The starting design is a nanobody that lies against a patch of strands and loops on its target, the murine leukemia virus integrase C-terminal domain-containing protein from Atlantic cod (Gadus morhua), possibly one domain of it. All structures here are computed, and every effect on binding is a model's judgement of the interface, not a measurement.

Target: AESPEPSRRNPTHGFQPGDMIMLKSLNPNVLLPRWQGPIQVLLTTRTAVKLQGKPEWIHASRCRPAPPEEESTNASDGPPLP

Starting design: QVQLVEYGGGSVQAGGYLRLSCVASGSSIINYPLGWYRQAPGKERELVASINIDGNTYYADSVKGRFTISRDNAKNTVYLQMNSLKPEDTAVYYCAAFDDDDPSTEYWGQGTQVTVSS

The predicted pose of the binder on its target:
Amino acid sequence: AESPEPSRRNPTHGFQPGDMIMLKSLNPNVLLPRWQGPIQVLLTTRTAVKLQGKPEWIHASRCRPAPPEEESTNASDGPPLP
Amino acid sequence: QVQLVEYGGGSVQAGGYLRLSCVASGSSIINYPLGWYRQAPGKERELVASINIDGNTYYADSVKGRFTISRDNAKNTVYLQMNSLKPEDTAVYYCAAFDDDDPSTEYWGQGTQVTVSS
Repeated sequence: AESPEPSRRNPTHGFQPGDMIMLKSLNPNVLLPRWQGPIQVLLTTRTAVKLQGKPEWIHASRCRPAPPEEESTNASDGPPLP
Repeated sequence: QVQLVEYGGGSVQAGGYLRLSCVASGSSIINYPLGWYRQAPGKERELVASINIDGNTYYADSVKGRFTISRDNAKNTVYLQMNSLKPEDTAVYYCAAFDDDDPSTEYWGQGTQVTVSS
């Protein structure tokens, strides 16, 4: 018999392959958190992303969408929103 | 629990084409993110193309526009259509599947050799 429609548990994030993200640095020795990026998403699972240049899977909670044109826009400064 | 076997490798002249198949058994691939990787001698293994459960795809810049990943869930098979082949595409090509809940759980095929002659 054919398999039913996939029964995937709800993903914790909406990132897709090809997206650009900012990765949060967790270095406690800096005054402000550092965001590394933009970095390309290569593959995703329900909870994690595989990022260009990073050998390990990264939990999605460390990722935010990259601004589409951070360097080219003159809108507000600041870290990527949630 | 997922076994992957690659088919379709071989030797071809530059400008030619090949289609790789990766047939899965043990579980349906519908719930797995999938990728094609390659490794040339003396180089690190690199992701060539990926396809998410939702059908979204990624292609490395070196193959974009020339390679196409697709899946046929009814046949439990993922494909890599390789057009306009170049000698630089010569490598062992591996099919990979990753557990959606625990991506450190990885399943890999044995690899298939692709050789592109100038």

Residues are numbered sequentially along each chain, without an antibody scheme. The nanobody's P33, L47, S50, Y58 and F98 gather around the target's L42 and L43, with S50 hydrogen bonding to the L42 backbone. CDR3 follows the target's T45 and R46 and reaches its W57. The binder's D54 and D100 form salt bridges with target R8, and D101 forms one with R46. Each round swaps binder residues in the parent, the best design so far.

What does D99I+D100S do in CDR3? The modelled interaction gets weaker. In the parent, D99 only grazes the target's T45, while D100 lies against T45 and R46, hydrogen bonds to the R46 backbone and pairs with R8. The variant has no reliable placement. Serine cannot supply aspartate's charge, but either swap could be responsible.

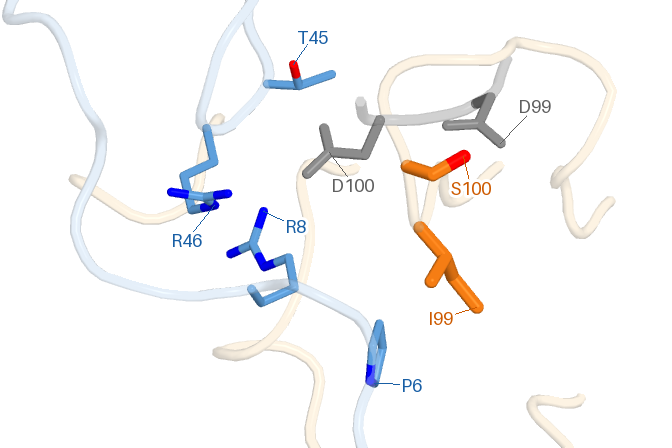
D99I+D100S near the target's R8, T45 and R46, with old side chains gray, new ones orange and target residues blue. In every panel, a dashed line is a polar contact in that particular model; the text counts only contacts that most of the models share.

How does N56S fare in CDR2? Predicted binding is about the same, so the parent stays. N56 rests against the target's Q16, whereas the shorter serine just brushes P17. Binder D54 also loses its salt bridge to R8, and Y58 its contact with P17, suggesting that these contacts are dispensable.

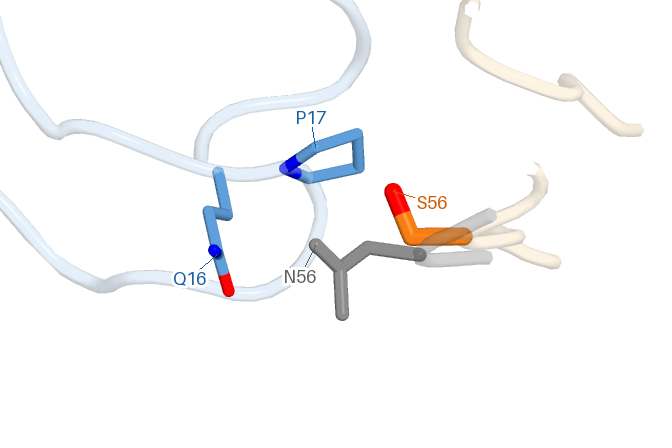
N56S beside the target's Q16 and P17.

What follows from Y58R+D99P? The pair is predicted to destabilize the complex, and the model cannot settle on a pose. The ring of Y58 in CDR2 had covered the target's P17, Q40 and L42, a partly nonpolar surface that may suit arginine poorly. Proline at 99, where there was little contact, could separately distort CDR3.

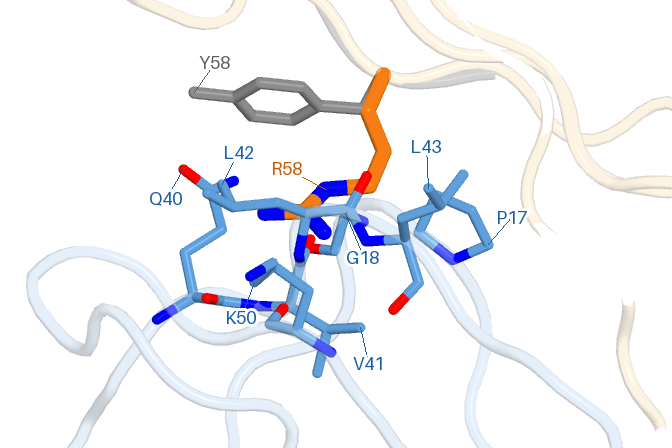
Y58R laid onto the parent's pose, with the target's P17, Q40 and L42.

And N56S+Y58F? The modelled interaction is essentially unchanged, and neither swap is kept. F58 still covers the target's Q40 and L42, trading P17 for G18, while S56 skims Q16 and P17. Binder N52 gains a hydrogen bond to R8 and I53 meets S7, but the D54 salt bridge goes. The tyrosine hydroxyl appears unnecessary.

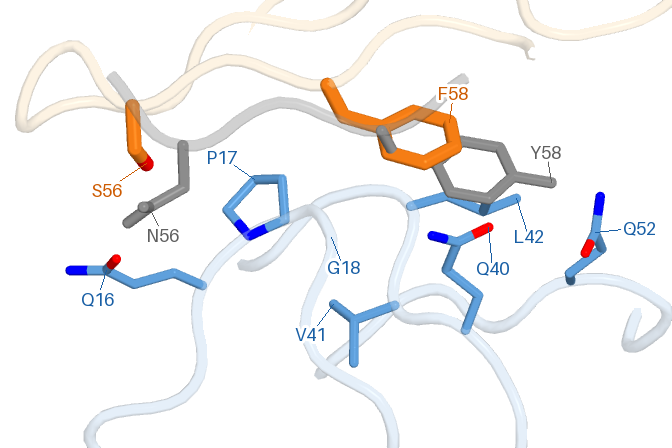
N56S+Y58F with the target's Q16, P17, G18, Q40 and L42.

What happens with S50K+Y58K, both in CDR2? This variant is expected to be a weaker binder. Little S50 had fitted against the target's L43 while bonding to the L42 backbone, and Y58 had covered the L42 side chain. No dependable pose remains. Two long, charged side chains plausibly fit badly around these leucines, though their effects cannot be separated.

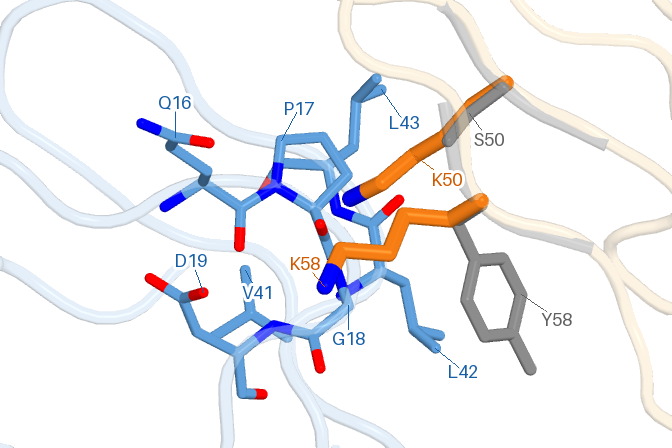
S50K+Y58K superimposed on the parent's pose, near the target's L42 and L43.

How does the complex respond to E106Y in CDR3? The swap is predicted to destabilize it. E106 makes only glancing contact with the target's W57, and tyrosine yields no trustworthy pose in which to look for ring stacking. The contacts do not explain the loss.

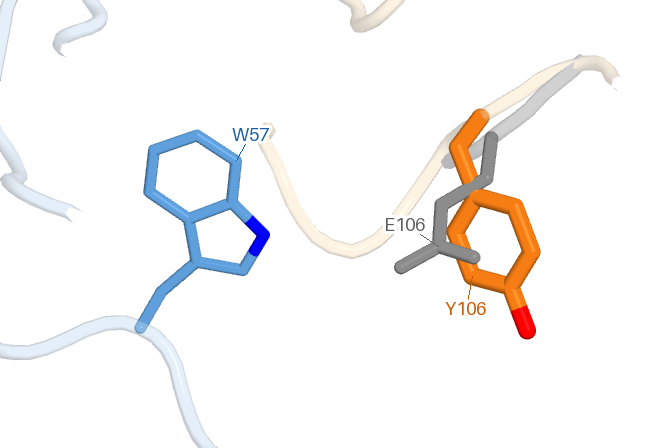
E106Y laid onto the parent's pose beside the target's W57.

What about I53L+P103N? The modelled interaction weakens, and the placement becomes uncertain. I53 in CDR2 had leaned on the target's R8. P103 in CDR3 had nestled against T45 and W57, with its backbone hydrogen bonded to W57. Asparagine gives up proline's rigidity and its ring, a good partner for tryptophan, but the leucine may contribute too.

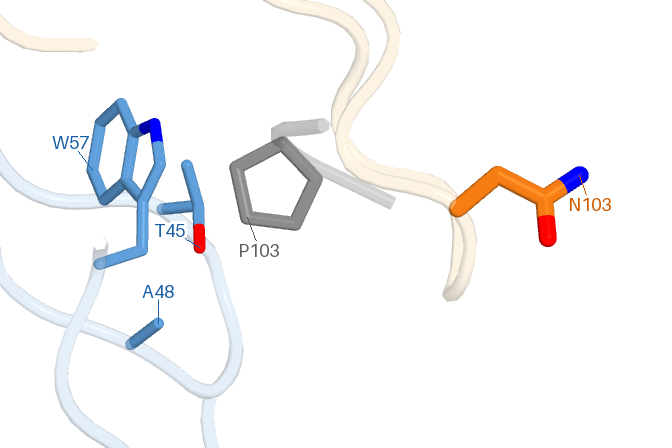
P103N placed on the parent's pose, with the target's T45, A48 and W57.

What does D100G do by itself? A weaker binder is expected, with no convincing pose. Glycine removes the side chain that paired with the target's R8 and lay along T45 and R46. It also loosens the backbone, which may make the main-chain hydrogen bond to R46 harder to hold. This single swap shows that position 100 matters in the model.

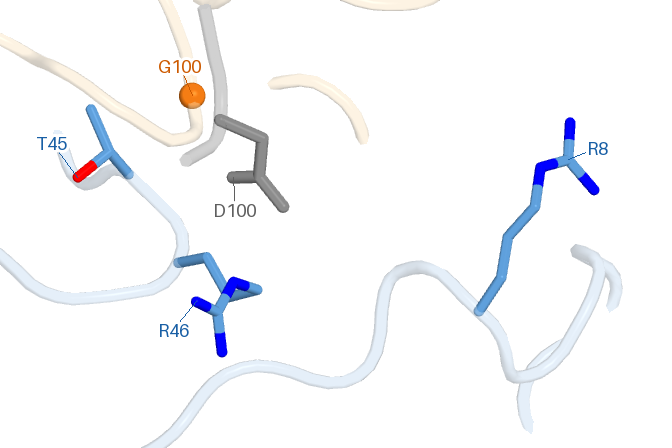
D100G next to the target's R8, T45 and R46.

Where does P33E+D100Y lead? It leads to a weaker modelled interaction and an unresolved pose. P33 in CDR1 had sat against the target's L43, T44 and T45, where a glutamate could end up buried without a partner. Tyrosine at 100 replaces a compact hydrogen-bonding acid with a bulky ring. Either could account for the result.

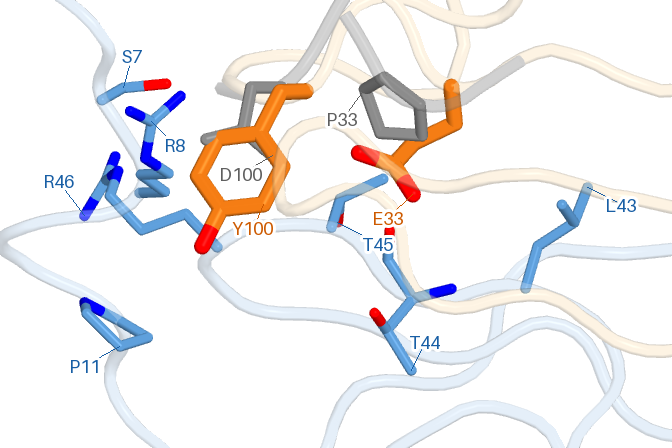
P33E+D100Y among the target's R8, L43, T44, T45 and R46.

What is the effect of S28T in CDR1? Predicted binding hardly moves, and the parent stays. Neither serine nor threonine makes lasting contact with the target, so the extra methyl group seems to have nothing to act on.

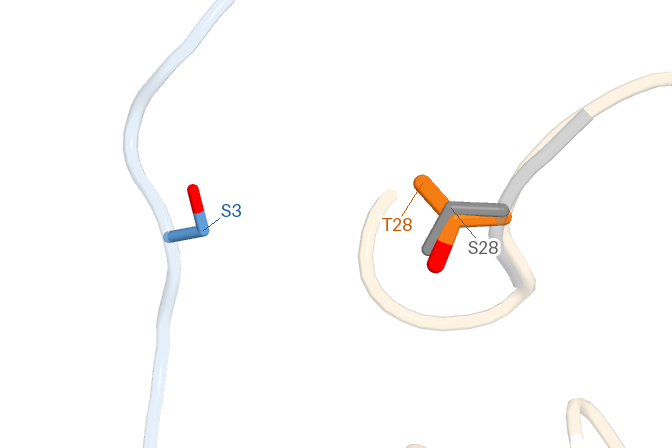
S28T with the target's S3.

How does D99Y fare alone? It is predicted to destabilize the complex. Although D99 scarcely reaches the target's T45, the model cannot place the tyrosine variant with confidence. All three variants that replace this aspartate do worse, so it may help shape CDR3, a role that target contacts would not reveal.

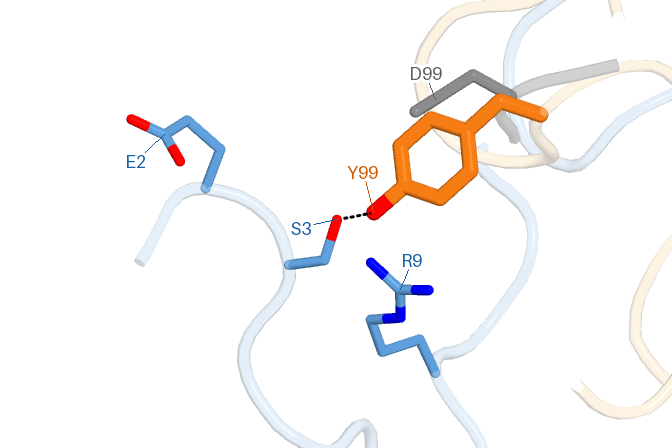
D99Y with the target's E2, S3 and R9.

What comes of I51K in CDR2? The modelled interaction gets stronger, and this design becomes the parent. Lysine, like isoleucine, only grazes the target's L43, but its neighbours shift. N52 gains a hydrogen bond to the T44 backbone, I53 moves from R8 to P6, and D54 exchanges its R8 salt bridge for a bond to that residue's backbone. The benefit is probably indirect, through the way CDR2 sits.

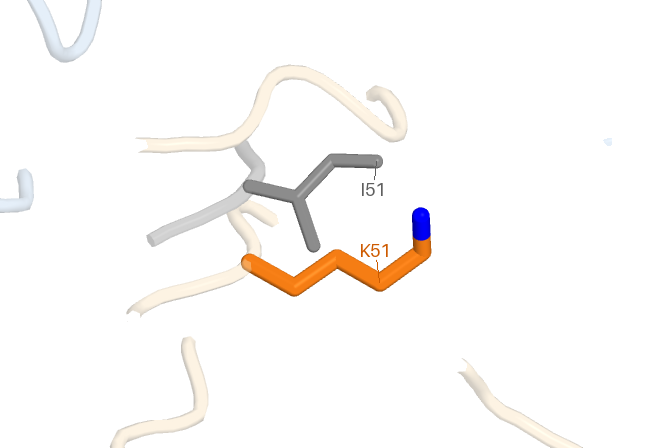
I51K, with no target residue close enough to be drawn.

What does L34F+Y58R do to this parent? The result is expected to be a much weaker binder, and no credible pose emerges. L34 in CDR1 has little contact with the target's L43, so a larger ring might disturb the nanobody's own packing. Arginine again removes the ring covering Q40 and L42. Every variant with a positive charge at 58 has lost ground, though each carried a second swap.

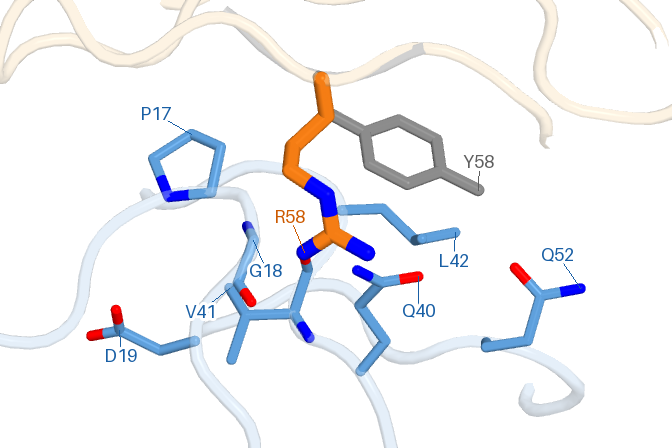
Y58R overlaid on the parent's pose, with the target's P17, Q40 and L42.

How about I53Y+D54W in CDR2? Predicted binding weakens. Y53 gives up isoleucine's contact with the target's P6 and only skims E5, while W54 reaches P11 but loses the bond to the R8 backbone. Binder D100 gains a hydrogen bond to T45 yet no longer lies against R8. The N52 bond to the T44 backbone and a salt bridge from binder R71 to target E5 also disappear. The two large rings seem to displace more than they add.

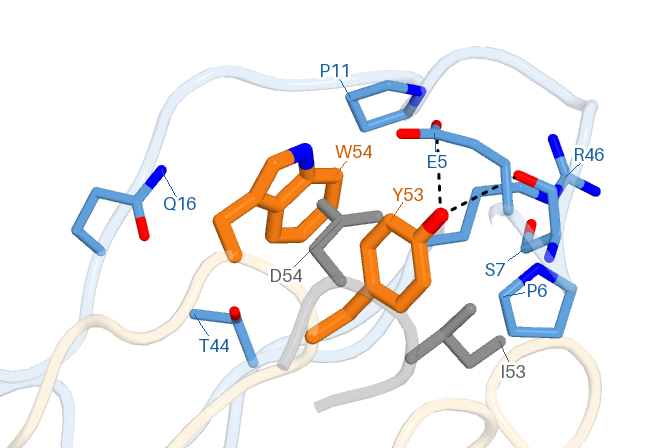
I53Y+D54W with the target's E5, P6, S7 and P11.

What happens with P33V+Y58F? The pair is predicted to stabilize the complex, and both swaps are carried forward. V33 keeps proline's contacts with the target's L43 and T45, and F58 keeps tyrosine's with Q40 and L42. Framework L47 now meets L43 and I53 returns from P6 to R8, while the N52 bond to the T44 backbone and the R71 salt bridge are lost. A closer nonpolar fit around the leucines may explain the gain. F58 was neutral earlier alongside N56S, but neither swap is isolated here.

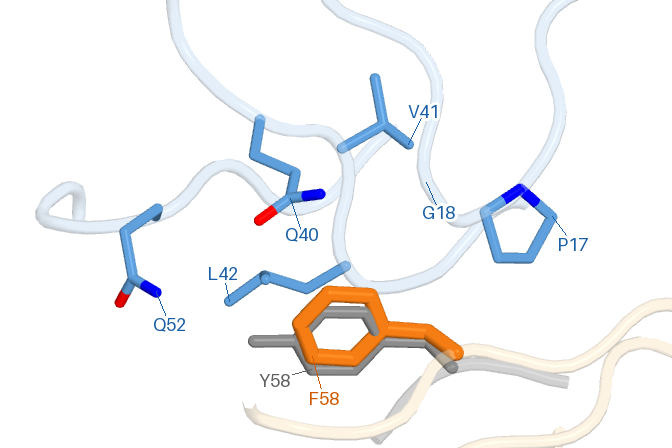
Y58F with the target's P17, Q40 and L42.

What does I30F+D100E bring? The modelled interaction gets weaker. F30 in CDR1 presses against the target's P6, which isoleucine merely brushed. E100 retains the R8 salt bridge and most other contacts but loses the backbone-to-backbone hydrogen bond with R46. The longer acid may pull CDR3 out of register, although F30 could share the blame.

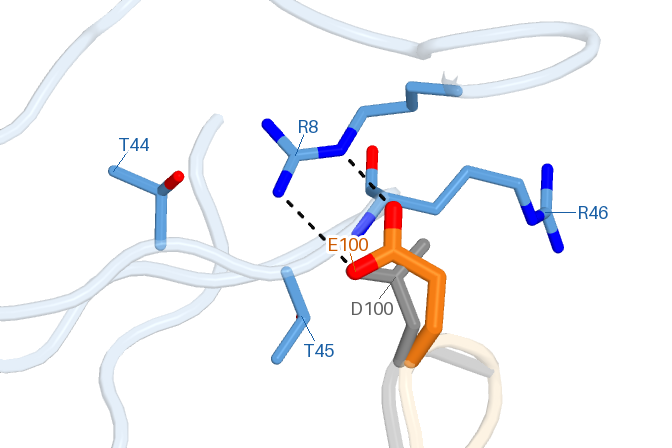
D100E beside the target's R8, T44, T45 and R46.

And I30L on its own? This too is expected to be a weaker binder. Leucine makes fuller contact with the target's P6, and binder R71 gains contact with E5, so the contacts offer no explanation. Both replacements at 30 touch P6 more, and neither variant benefits.

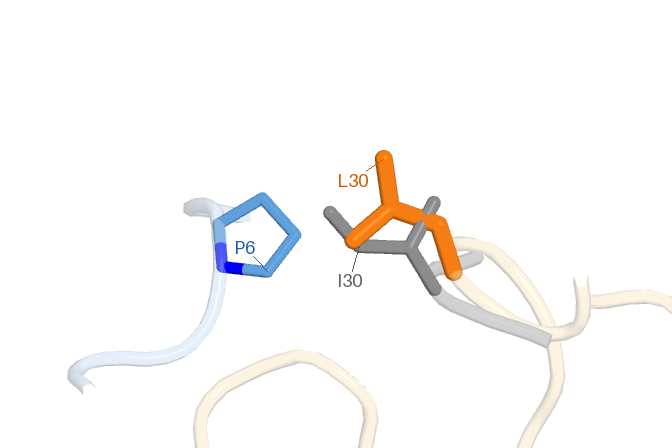
I30L next to the target's P6.

How does D54N+F98P fare? It is predicted to destabilize the complex severely, leaving no reliable pose. In this parent D54 again pairs with the target's R8, and F98 in CDR3 spans L43 and W57. Proline removes that broad nonpolar surface and constrains the backbone. Since the D54 salt bridge has vanished before without harm, F98P is the likelier cause, though it is not tested alone.

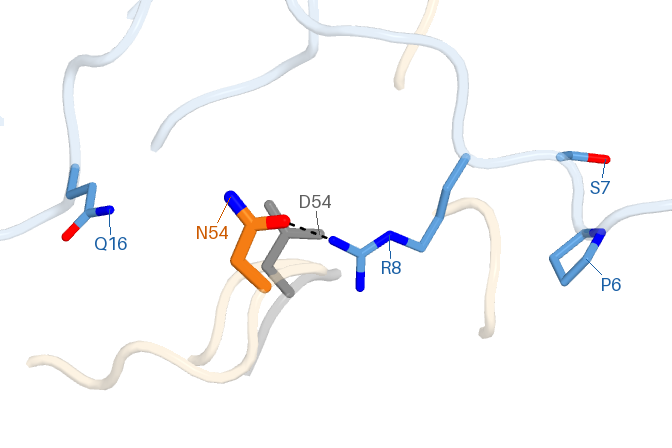
D54N with the target's P6, S7, R8 and Q16.

What does D54S+T105I do? The modelled interaction gets stronger, and both swaps are kept. S54 only grazes the target's R8, and position 105 in CDR3 makes no lasting target contact before or after. D100 also lets go of R8, and N52 of P17. The lost contacts do not explain the gain, nor can either swap claim it, but salt bridges to R8 are evidently not required in the model.

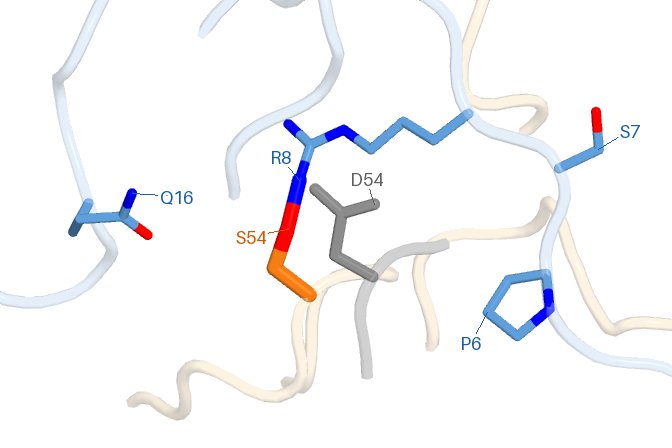
D54S with the target's P6, S7, R8 and Q16.

The best design overall carries P33V+I51K+D54S+Y58F+T105I. It is expected to be a much stronger binder than the start, with moderate confidence in its modelled interface.

Final design: QVQLVEYGGGSVQAGGYLRLSCVASGSSIINYVLGWYRQAPGKERELVASKNISGNTFYADSVKGRFTISRDNAKNTVYLQMNSLKPEDTAVYYCAAFDDDDPSIEYWGQGTQVTVSS

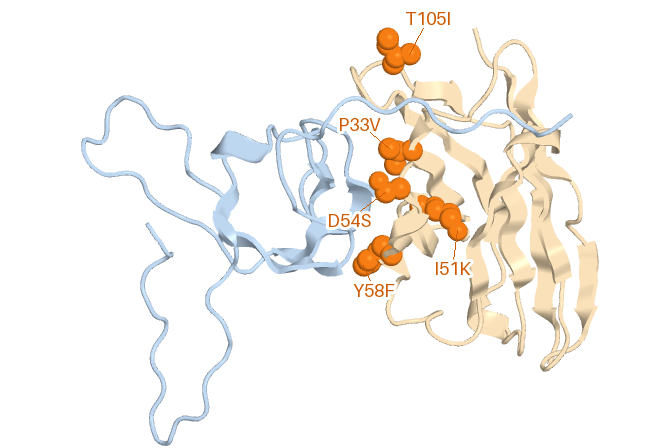
The whole final complex, with the target pale blue, the binder pale orange and side chains that differ from the start as orange spheres.

For this target, the predictions favor nonpolar cover over L42 and L43, supplied by the binder's V33, L47, F58 and F98, with a small S50 bonding to the L42 backbone. They favor aspartate at 100, whose backbone pairs with the target's R46, and the best design retains P103 against T45 and W57. Around that core, binder D101 forms salt bridges with R9 and R46, N52 hydrogen bonds to Q16 and T44, and I30 and N31 meet the target's stretch from P4 to S7. Lysine at 51 helps, apparently indirectly, while charge pairing with R8 is optional.

The predictions argue against replacing I30, D99 or D100 with the residues tried, and against tyrosine at 106. On the less certain evidence of paired swaps, they also disfavor charged side chains at 33, 50 and 58, large rings at 34, 53 and 54, and giving up F98 or P103.